Client: What is the target, and what is the starting design?

Consultant: The target is a bacterial VapC family toxin from a type II toxin-antitoxin system, and the binder is a nanobody of 113 residues.

Target sequence: MSLGLLLESHAALWRIAAPDRLSGPARRALAEPRTRLHVSVVTAWELEMKAARGKLPLPPTLWGRMVEAGITFLPVSMAHALLAARLPLHHRDPIDRMIVAQAMTEGLTLVTKDPAAVAYGLPVLW

Starting design: QVQLQESGGGLVQPGGSLRLSCAASGTIISLNLMGWYRQAPGKERELVASIFPNGRLNYAESVEGRFTISRDNVKNTLYLQMNSLKPEDTAMYYCRDNVTQSWGQGTQVTVSS

A model of the two together, with the target as the first chain:
């Protein structure tokens, strides 16, 4: 069974726009041709909100480049929403909780610099 | 009221096998990321194995190939089959529901040379 990855928002942006910011292990895993790559649609929402507020320059080709790189965009399902609502209430961003819930539900390894994801028992790559 | 009750620990020789069980109530284990953790004396608790709702399995490198996590969704019970046991596997083993962050009381596994 090939490895399935869910890229957290910063890792997704850095994969396209700033690969130097990825760790060595993350870069190697993302480059492996057999690895299944996913980005959540909530990442698109988060990044575009930041861009609209002038907080984050996004390349105009970002989403197209992700598709060309073989990234599958993961929609939010009812199962994702219900699980996210049951996760413990740390003072975490709701977007972060949704991404964790999606990784749990879909059996994906989370690509993130944030060590808090380990507390949920997810396999984490960085 | 999530309750997780581990059983099946004991004393075993190196190379031996044990099967741990975790009977769950107040939660539906097939919907949650479930895991087995262990804690050896003087060490931090570490993940041993986990099973995702979709059936994907994840193992710590130190146990891969020797341990098998599984579940029985009708009995709402999580299992850990431990084969080729080594003294380094000696620890208290805990069942965890990673969604509710609930822990069992633990079951002791001792592998004695």
């Amino acid at each position: 069974m090939s490895l399935g990855l869910l890229l957290e928002s910063h890792a997704a942006l850095w994969r396209i726009a700033a690969p130097d910011r990825l760790s060595g292990p993350a870069r190697r895993a993302l480059a492996e041709p057999r690895t299944r790559l996913h980005v959540s649609v909530v990442t698109a929402w988060e990044l575009e909100m930041k861009a609209a507020r002038g907080k984050l320059p996004l390349p105009p080709t970002l989403w197209g480049r992700m598709v060309e790189a073989g990234i599958t965009f993961l929609p939010v399902s009812m199962a994702h929403a219900l699980l996210a609502a049951r996760l413990p209430l740390h003072h975490r961003d709701p977007i972060d909780r949704m991404i964790v819930a999606q990784a749990m539900t879909e059996g994906l390894t989370l690509v993130t610099k944030d060590p808090a994801a380990v507390a949920y028992g997810l396999p984490v790559l960085w | 009221q999530v309750q997780l009750q581990e059983s099946g620990g004991g004393l075993v020789q190196p190379g031996g096998s044990l099967r741990l069980s975790c009977a769950a109530s107040g939660t539906i284990i097939s919907l949650n990321l479930m895991g087995w953790y262990r804690q050896a004396p003087g060490k931090e608790r570490e993940l041993v194995a986990s099973i995702f709702p979709n059936g994907r399995l994840n193992y710590a490198e130190s146990v891969e190939g020797r341990f098998t996590i599984s579940r029985d969704n009708v009995k709402n019970t999580l299992y850990l089959q431990m084969n080729s046991l080594k003294p380094e596997d000696t620890a208290m083993y805990y069942c965890r529901d990673n969604v509710t962050q609930s822990w069992g009381q633990g079951t002791q596994v001792t592998v004695s040379s």

Client: Where is the site?

Consultant: It spans helices and loops around the target's L83 to P88, A103 to T109 and A119 to P123, offering nonpolar side chains, exposed backbone and the positive charge of R86. Numbering is sequential along each chain and follows no antibody scheme. All structures and outcomes here are computed predictions, untested by experiment. Each trial is compared with the parent, the best design up to that point.

Client: The first trial makes N32W and Q101W in the nanobody. What happens?

Consultant: N32, in CDR1, hydrogen bonds to the target's R86, and Q101, in CDR3, rests against the target's P88. The pair is computed to be unfavorable. The variant cannot be placed reliably on the target. Two bulky rings may be hard to accommodate, but neither can be blamed individually.

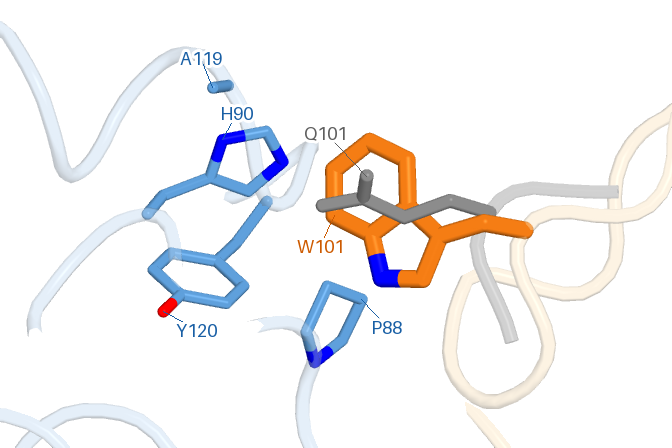
Q101W is shown near the target's P88, H90, A119 and Y120, with the old side chain gray, the new one orange and target residues blue. Each close-up shows one of several predicted models, with close polar atoms joined by dashes; a bond that most other predictions lack is treated as absent in the text.

Client: What about L31E with N58F?

Consultant: L31, in CDR1, only grazes the target's R86, and N58, in CDR2, has similarly faint contact with the target's P123. This variant is superior by the score and becomes the parent. E31 remains at the fringe of R86, while F58 settles against P123. An aromatic ring suits proline's nonpolar ring, and glutamate may add some distant attraction to arginine, though their shares cannot be separated.

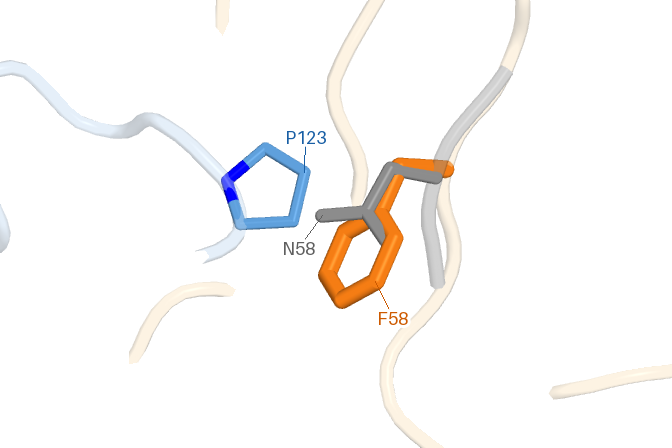
N58F is shown beside the target's P123.

Client: And N32D?

Consultant: The nanobody's N32 still has its hydrogen bond to the target's R86. The mutation is computed to be strongly favorable and is carried forward. D32 forms a salt bridge with R86, although the nanobody's V99 loses contact with the target's M104. Aspartate is nearly the same shape as asparagine, so it probably keeps the geometry while adding a complementary charge.

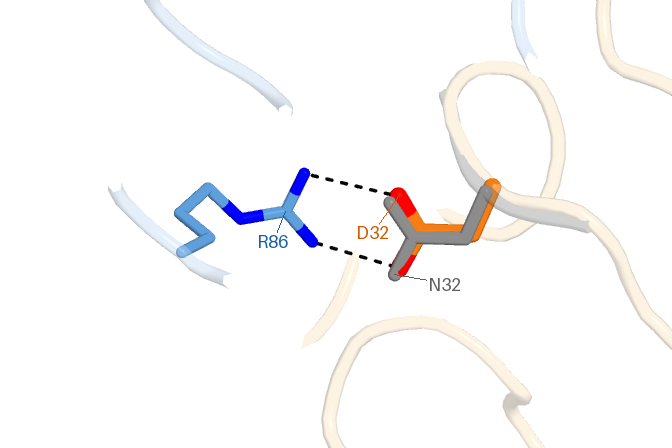
N32D is shown with the target's R86.

Client: What does D32Q do at the same position?

Consultant: It replaces the aspartate in that salt bridge. By the score, the result is far inferior. Q32 hardly reaches the target's R86. Glutamine is neutral and one carbon longer, so it probably lacks both the attraction and the fit of aspartate.

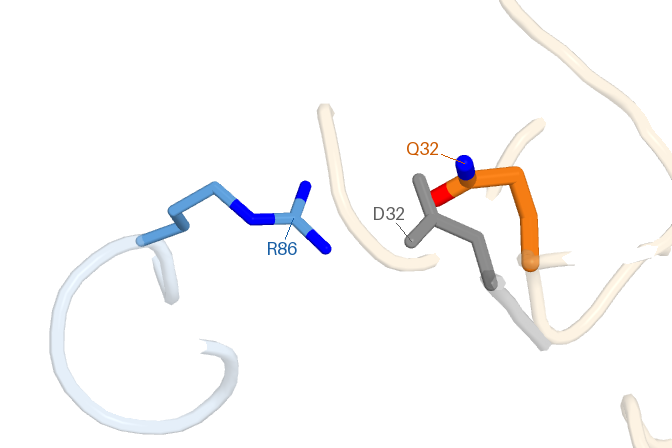
D32Q is shown with the target's R86.

Client: How does F52L with T100W fare?

Consultant: F52, in CDR2, lies against the target's M104, G107, L122 and P123, while T100, in CDR3, just brushes R86 on the target. Together the mutations are computed to be very unfavorable. No dependable binding arrangement emerges. Leucine may underfill the space occupied by the ring, or tryptophan may crowd the region around R86, or both.

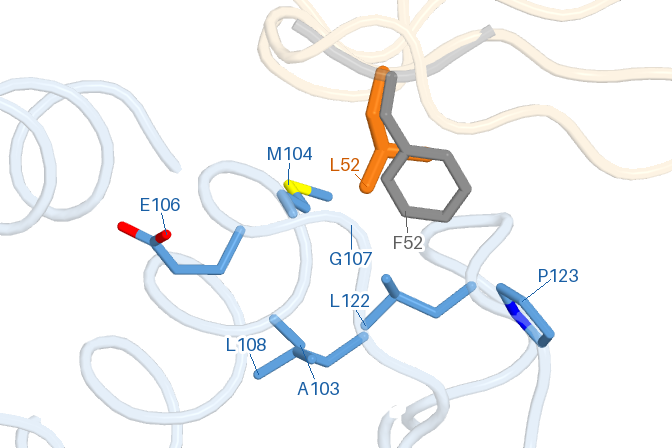
F52L, laid onto the parent's pose, is shown among the target's A103, M104, E106, G107, L108, L122 and P123.

Client: Suppose the only mutation is T100F.

Consultant: The nanobody's T100 has just that marginal contact with the target's R86. This variant is much inferior by the score. F100 gains no real hold on R86, and the nanobody loses both the D32 salt bridge and the packing of V99 against that arginine. The ring seems to disturb its neighbors, showing how a position with little contact of its own can still matter.

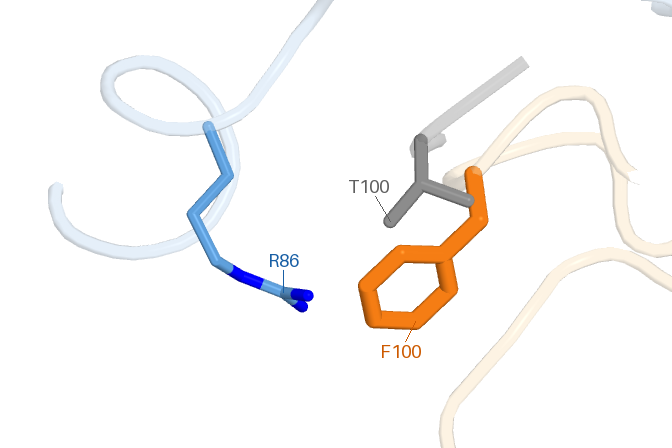
T100F is shown near the target's R86.

Client: What about F52Y?

Consultant: The nanobody's F52 sits on the largely nonpolar patch of target residues M104, G107, L122 and P123. Adding the hydroxyl is computed to be unfavorable. Y52 keeps those contacts and even hydrogen bonds to the backbone of the target's L108, so the contacts do not explain the result. Perhaps stripping water from the hydroxyl costs more than the bond returns.

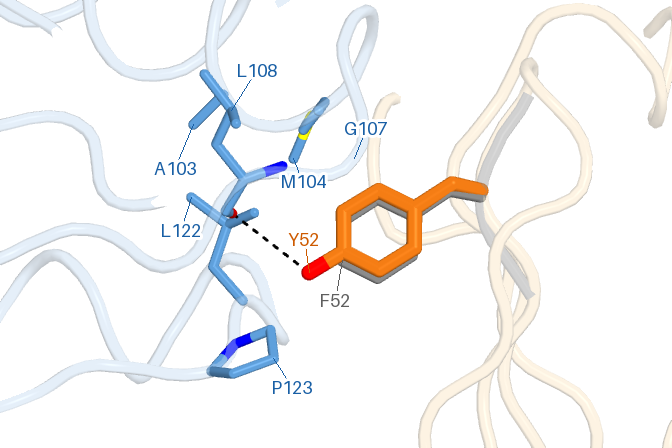
F52Y is shown among the target's A103, M104, G107, L108, L122 and P123.

Client: How does N98D turn out?

Consultant: N98, in CDR3, leans on the target's Y120. The variant is inferior by the score, and by a wide margin. Its position on the target becomes uncertain. This is the same substitution as at position 32, but here the partner is a neutral ring, so the new charge may be partly buried with nothing to balance it.

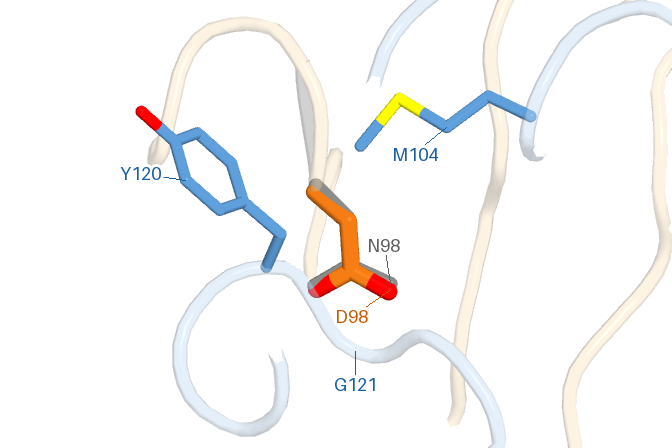
N98D, laid onto the parent's pose, is shown near the target's M104, Y120 and G121.

Client: And R96M?

Consultant: R96, in CDR3, hydrogen bonds to the backbone of the target's A119. Replacing it is computed to be highly unfavorable. The prediction no longer settles on a trustworthy complex. Methionine is also long and flexible, but its side chain cannot donate a hydrogen bond to a backbone carbonyl, which is probably what is missed.

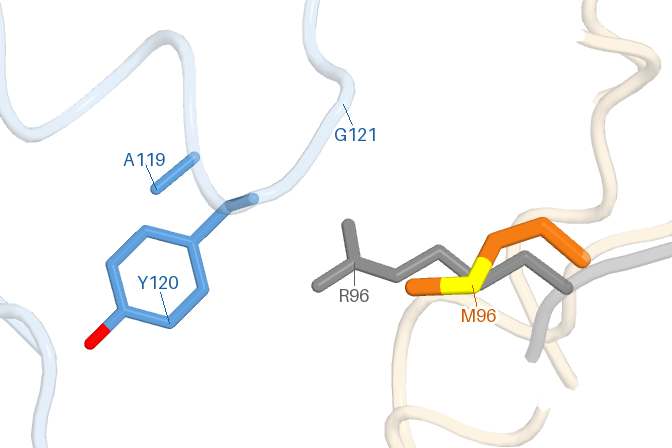
R96M is shown near the target's A119, Y120 and G121.

Client: What comes of F58N with Q101L?

Consultant: The nanobody's F58 rests on the target's P123, and its Q101 on the target's P88. By the score, the combination is greatly inferior. N58 still meets P123, and L101 touches H90 and Y120 as well as P88, so lost contacts are not the explanation. Asparagine may be a poorer partner for proline, or leucine may shift CDR3, but the trial cannot tell these apart.

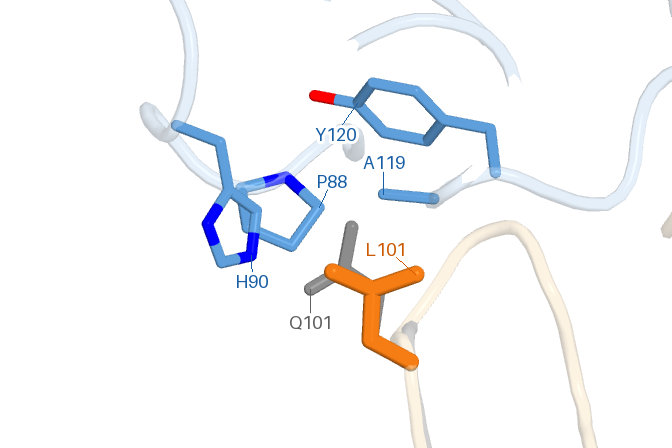
Q101L is shown near the target's P88, H90, A119 and Y120.

Client: What does P53T do?

Consultant: P53, in CDR2, makes only glancing contact with the target's M104. The mutation is computed to be very unfavorable. It leaves the docking in doubt. Proline restricts the backbone, so it may hold the turn that presents the nanobody's F52 and N54 to the target.

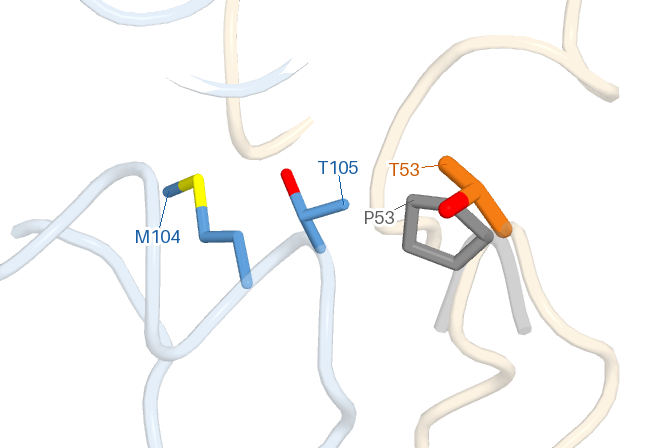
P53T is shown near the target's M104 and T105.

Client: And S50I?

Consultant: S50, also in CDR2, sits at the edge of contact with the target's G121. Isoleucine here is far inferior by the score. No convincing complex is predicted. Glycine lets the target's backbone come close, and there may be no room for a larger, branched side chain.

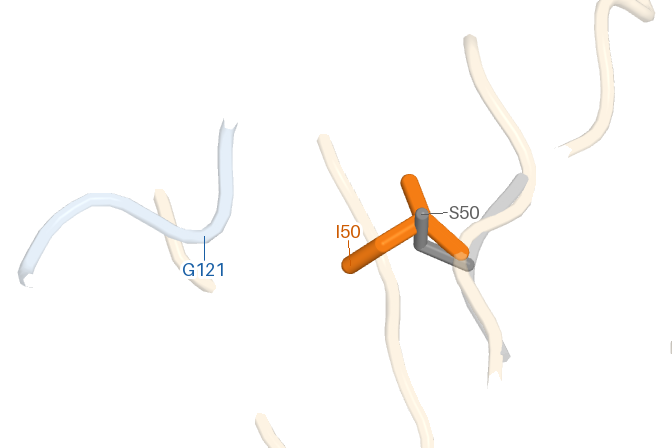
S50I, laid onto the parent's pose, is shown near the target's G121.

Client: What about N98F?

Consultant: The nanobody's N98 lies against the target's Y120. This mutation is computed to be strongly unfavorable. The variant has no reliable placement, so nothing supports stacking between the rings. Taken with N98D, this suggests a position that accepts a small neutral amide but neither negative charge nor bulk.

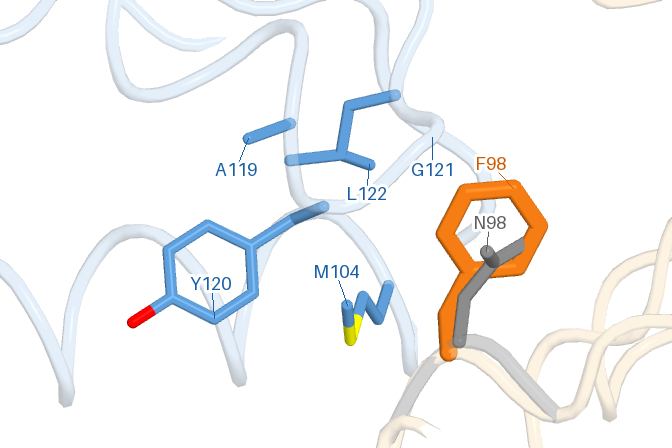
N98F, laid onto the parent's pose, is shown near the target's M104, A119, Y120, G121 and L122.

Client: How does F52N fare?

Consultant: It removes the nanobody's ring from the target's M104, G107, L122 and P123. The score makes this variant much inferior. How it would sit on the target is unclear. Asparagine is small and polar, a likely mismatch for this patch. Alongside F52Y, that points to a preference for a large, wholly nonpolar ring.

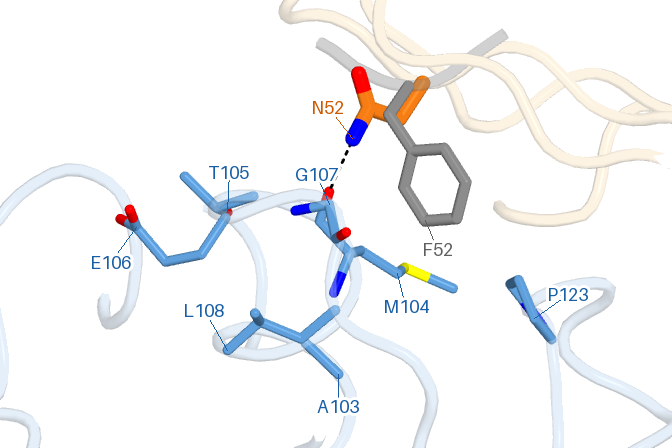
F52N is shown among the target's A103, M104, T105, E106, G107, L108 and P123.

Client: And F58I?

Consultant: The nanobody's F58 covers the target's P123. The mutation is computed to be favorable, and this variant becomes the parent. I58 keeps the contact with P123, while the nanobody's F52 loses touch with the target's L122. The contacts give no clear reason for the gain, though a compact nonpolar side chain may fit the proline more comfortably.

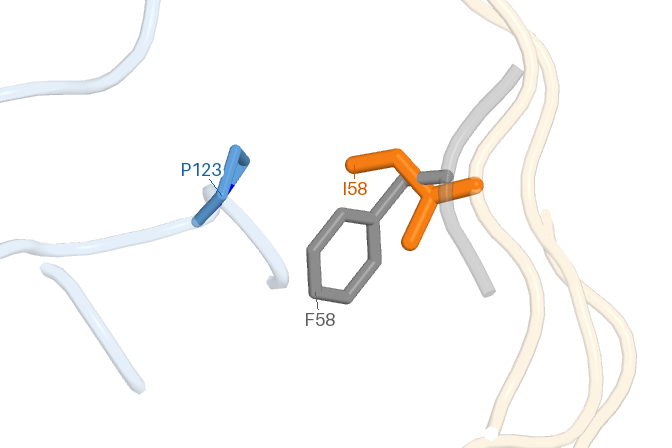
F58I is shown beside the target's P123.

Client: What happens with V99I and Q101E?

Consultant: In CDR3, V99 nestles against the target's L83, R86 and L87, and Q101 against the target's P88. The pair is far inferior by the score. I99 keeps L83 and R86 but trades L87 for M104, and E101 keeps P88 and hydrogen bonds to the target's H90. The nanobody's L33 and F52 also gain contact with the target's G121 and L122, respectively. These contacts do not account for the drop, which might reflect crowding at 99 or a poorly placed charge at 101.

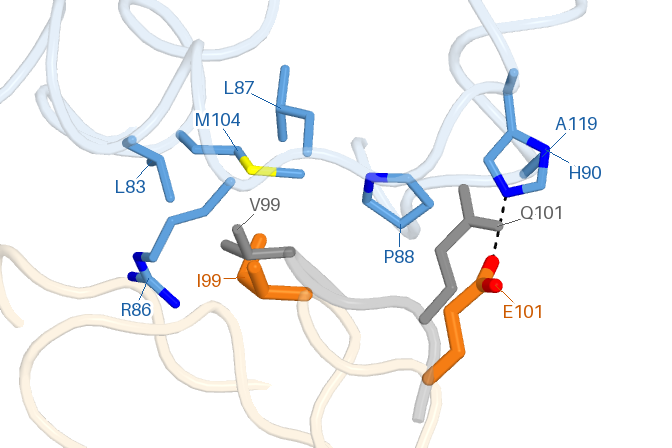
V99I and Q101E are shown with the target's L83, R86, L87, P88, H90, M104 and A119.

Client: Which design is best overall?

Consultant: The one carrying L31E, N32D and N58I, the last reached by way of phenylalanine. It is far superior to the starting design by the score, and its interface is predicted with confidence.

Final design: QVQLQESGGGLVQPGGSLRLSCAASGTIISEDLMGWYRQAPGKERELVASIFPNGRLIYAESVEGRFTISRDNVKNTLYLQMNSLKPEDTAMYYCRDNVTQSWGQGTQVTVSS

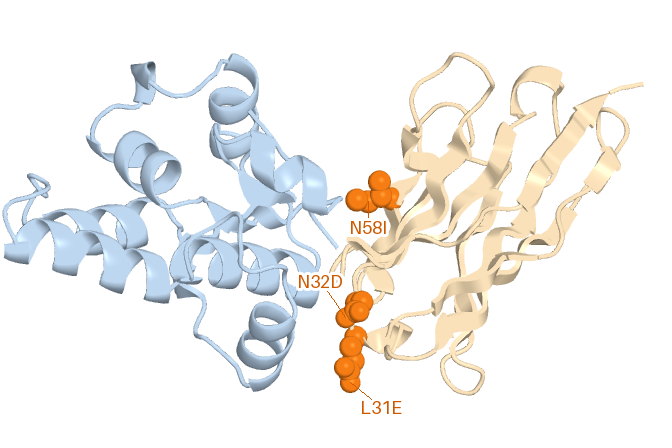
The whole final complex is shown with the target pale blue, the binder pale orange and the side chains that differ from the start as orange spheres.

Client: So what does this target want from a binder?

Consultant: The predictions favor a short acidic side chain, the binder's D32, opposite the target's R86. They favor nonpolar cover for the target's M104, L122 and P123, supplied by the binder's L33, F52 and I58, with phenylalanine preferred at 52 and isoleucine over phenylalanine at 58. The binder's R96 hydrogen bonds to the target's backbone at A119, and N54 and R56 do so at E106 and G107, with R56 also reaching T109. Of the binder's positions just named, 33, 54 and 56 are never varied, so their preferences are unknown.

In CDR3, the predictions favor a small neutral N98 against the target's Y120. V99 on the target's L83, R86 and L87, and Q101 on its P88, are reasonable to keep, though both are changed only in pairs. In the binder, the predictions argue against bulk at 50, 98 and 100, negative charge at 98, polar groups at 52, and giving up D32, P53 or R96. Extra contacts alone do not ensure a better predicted binder.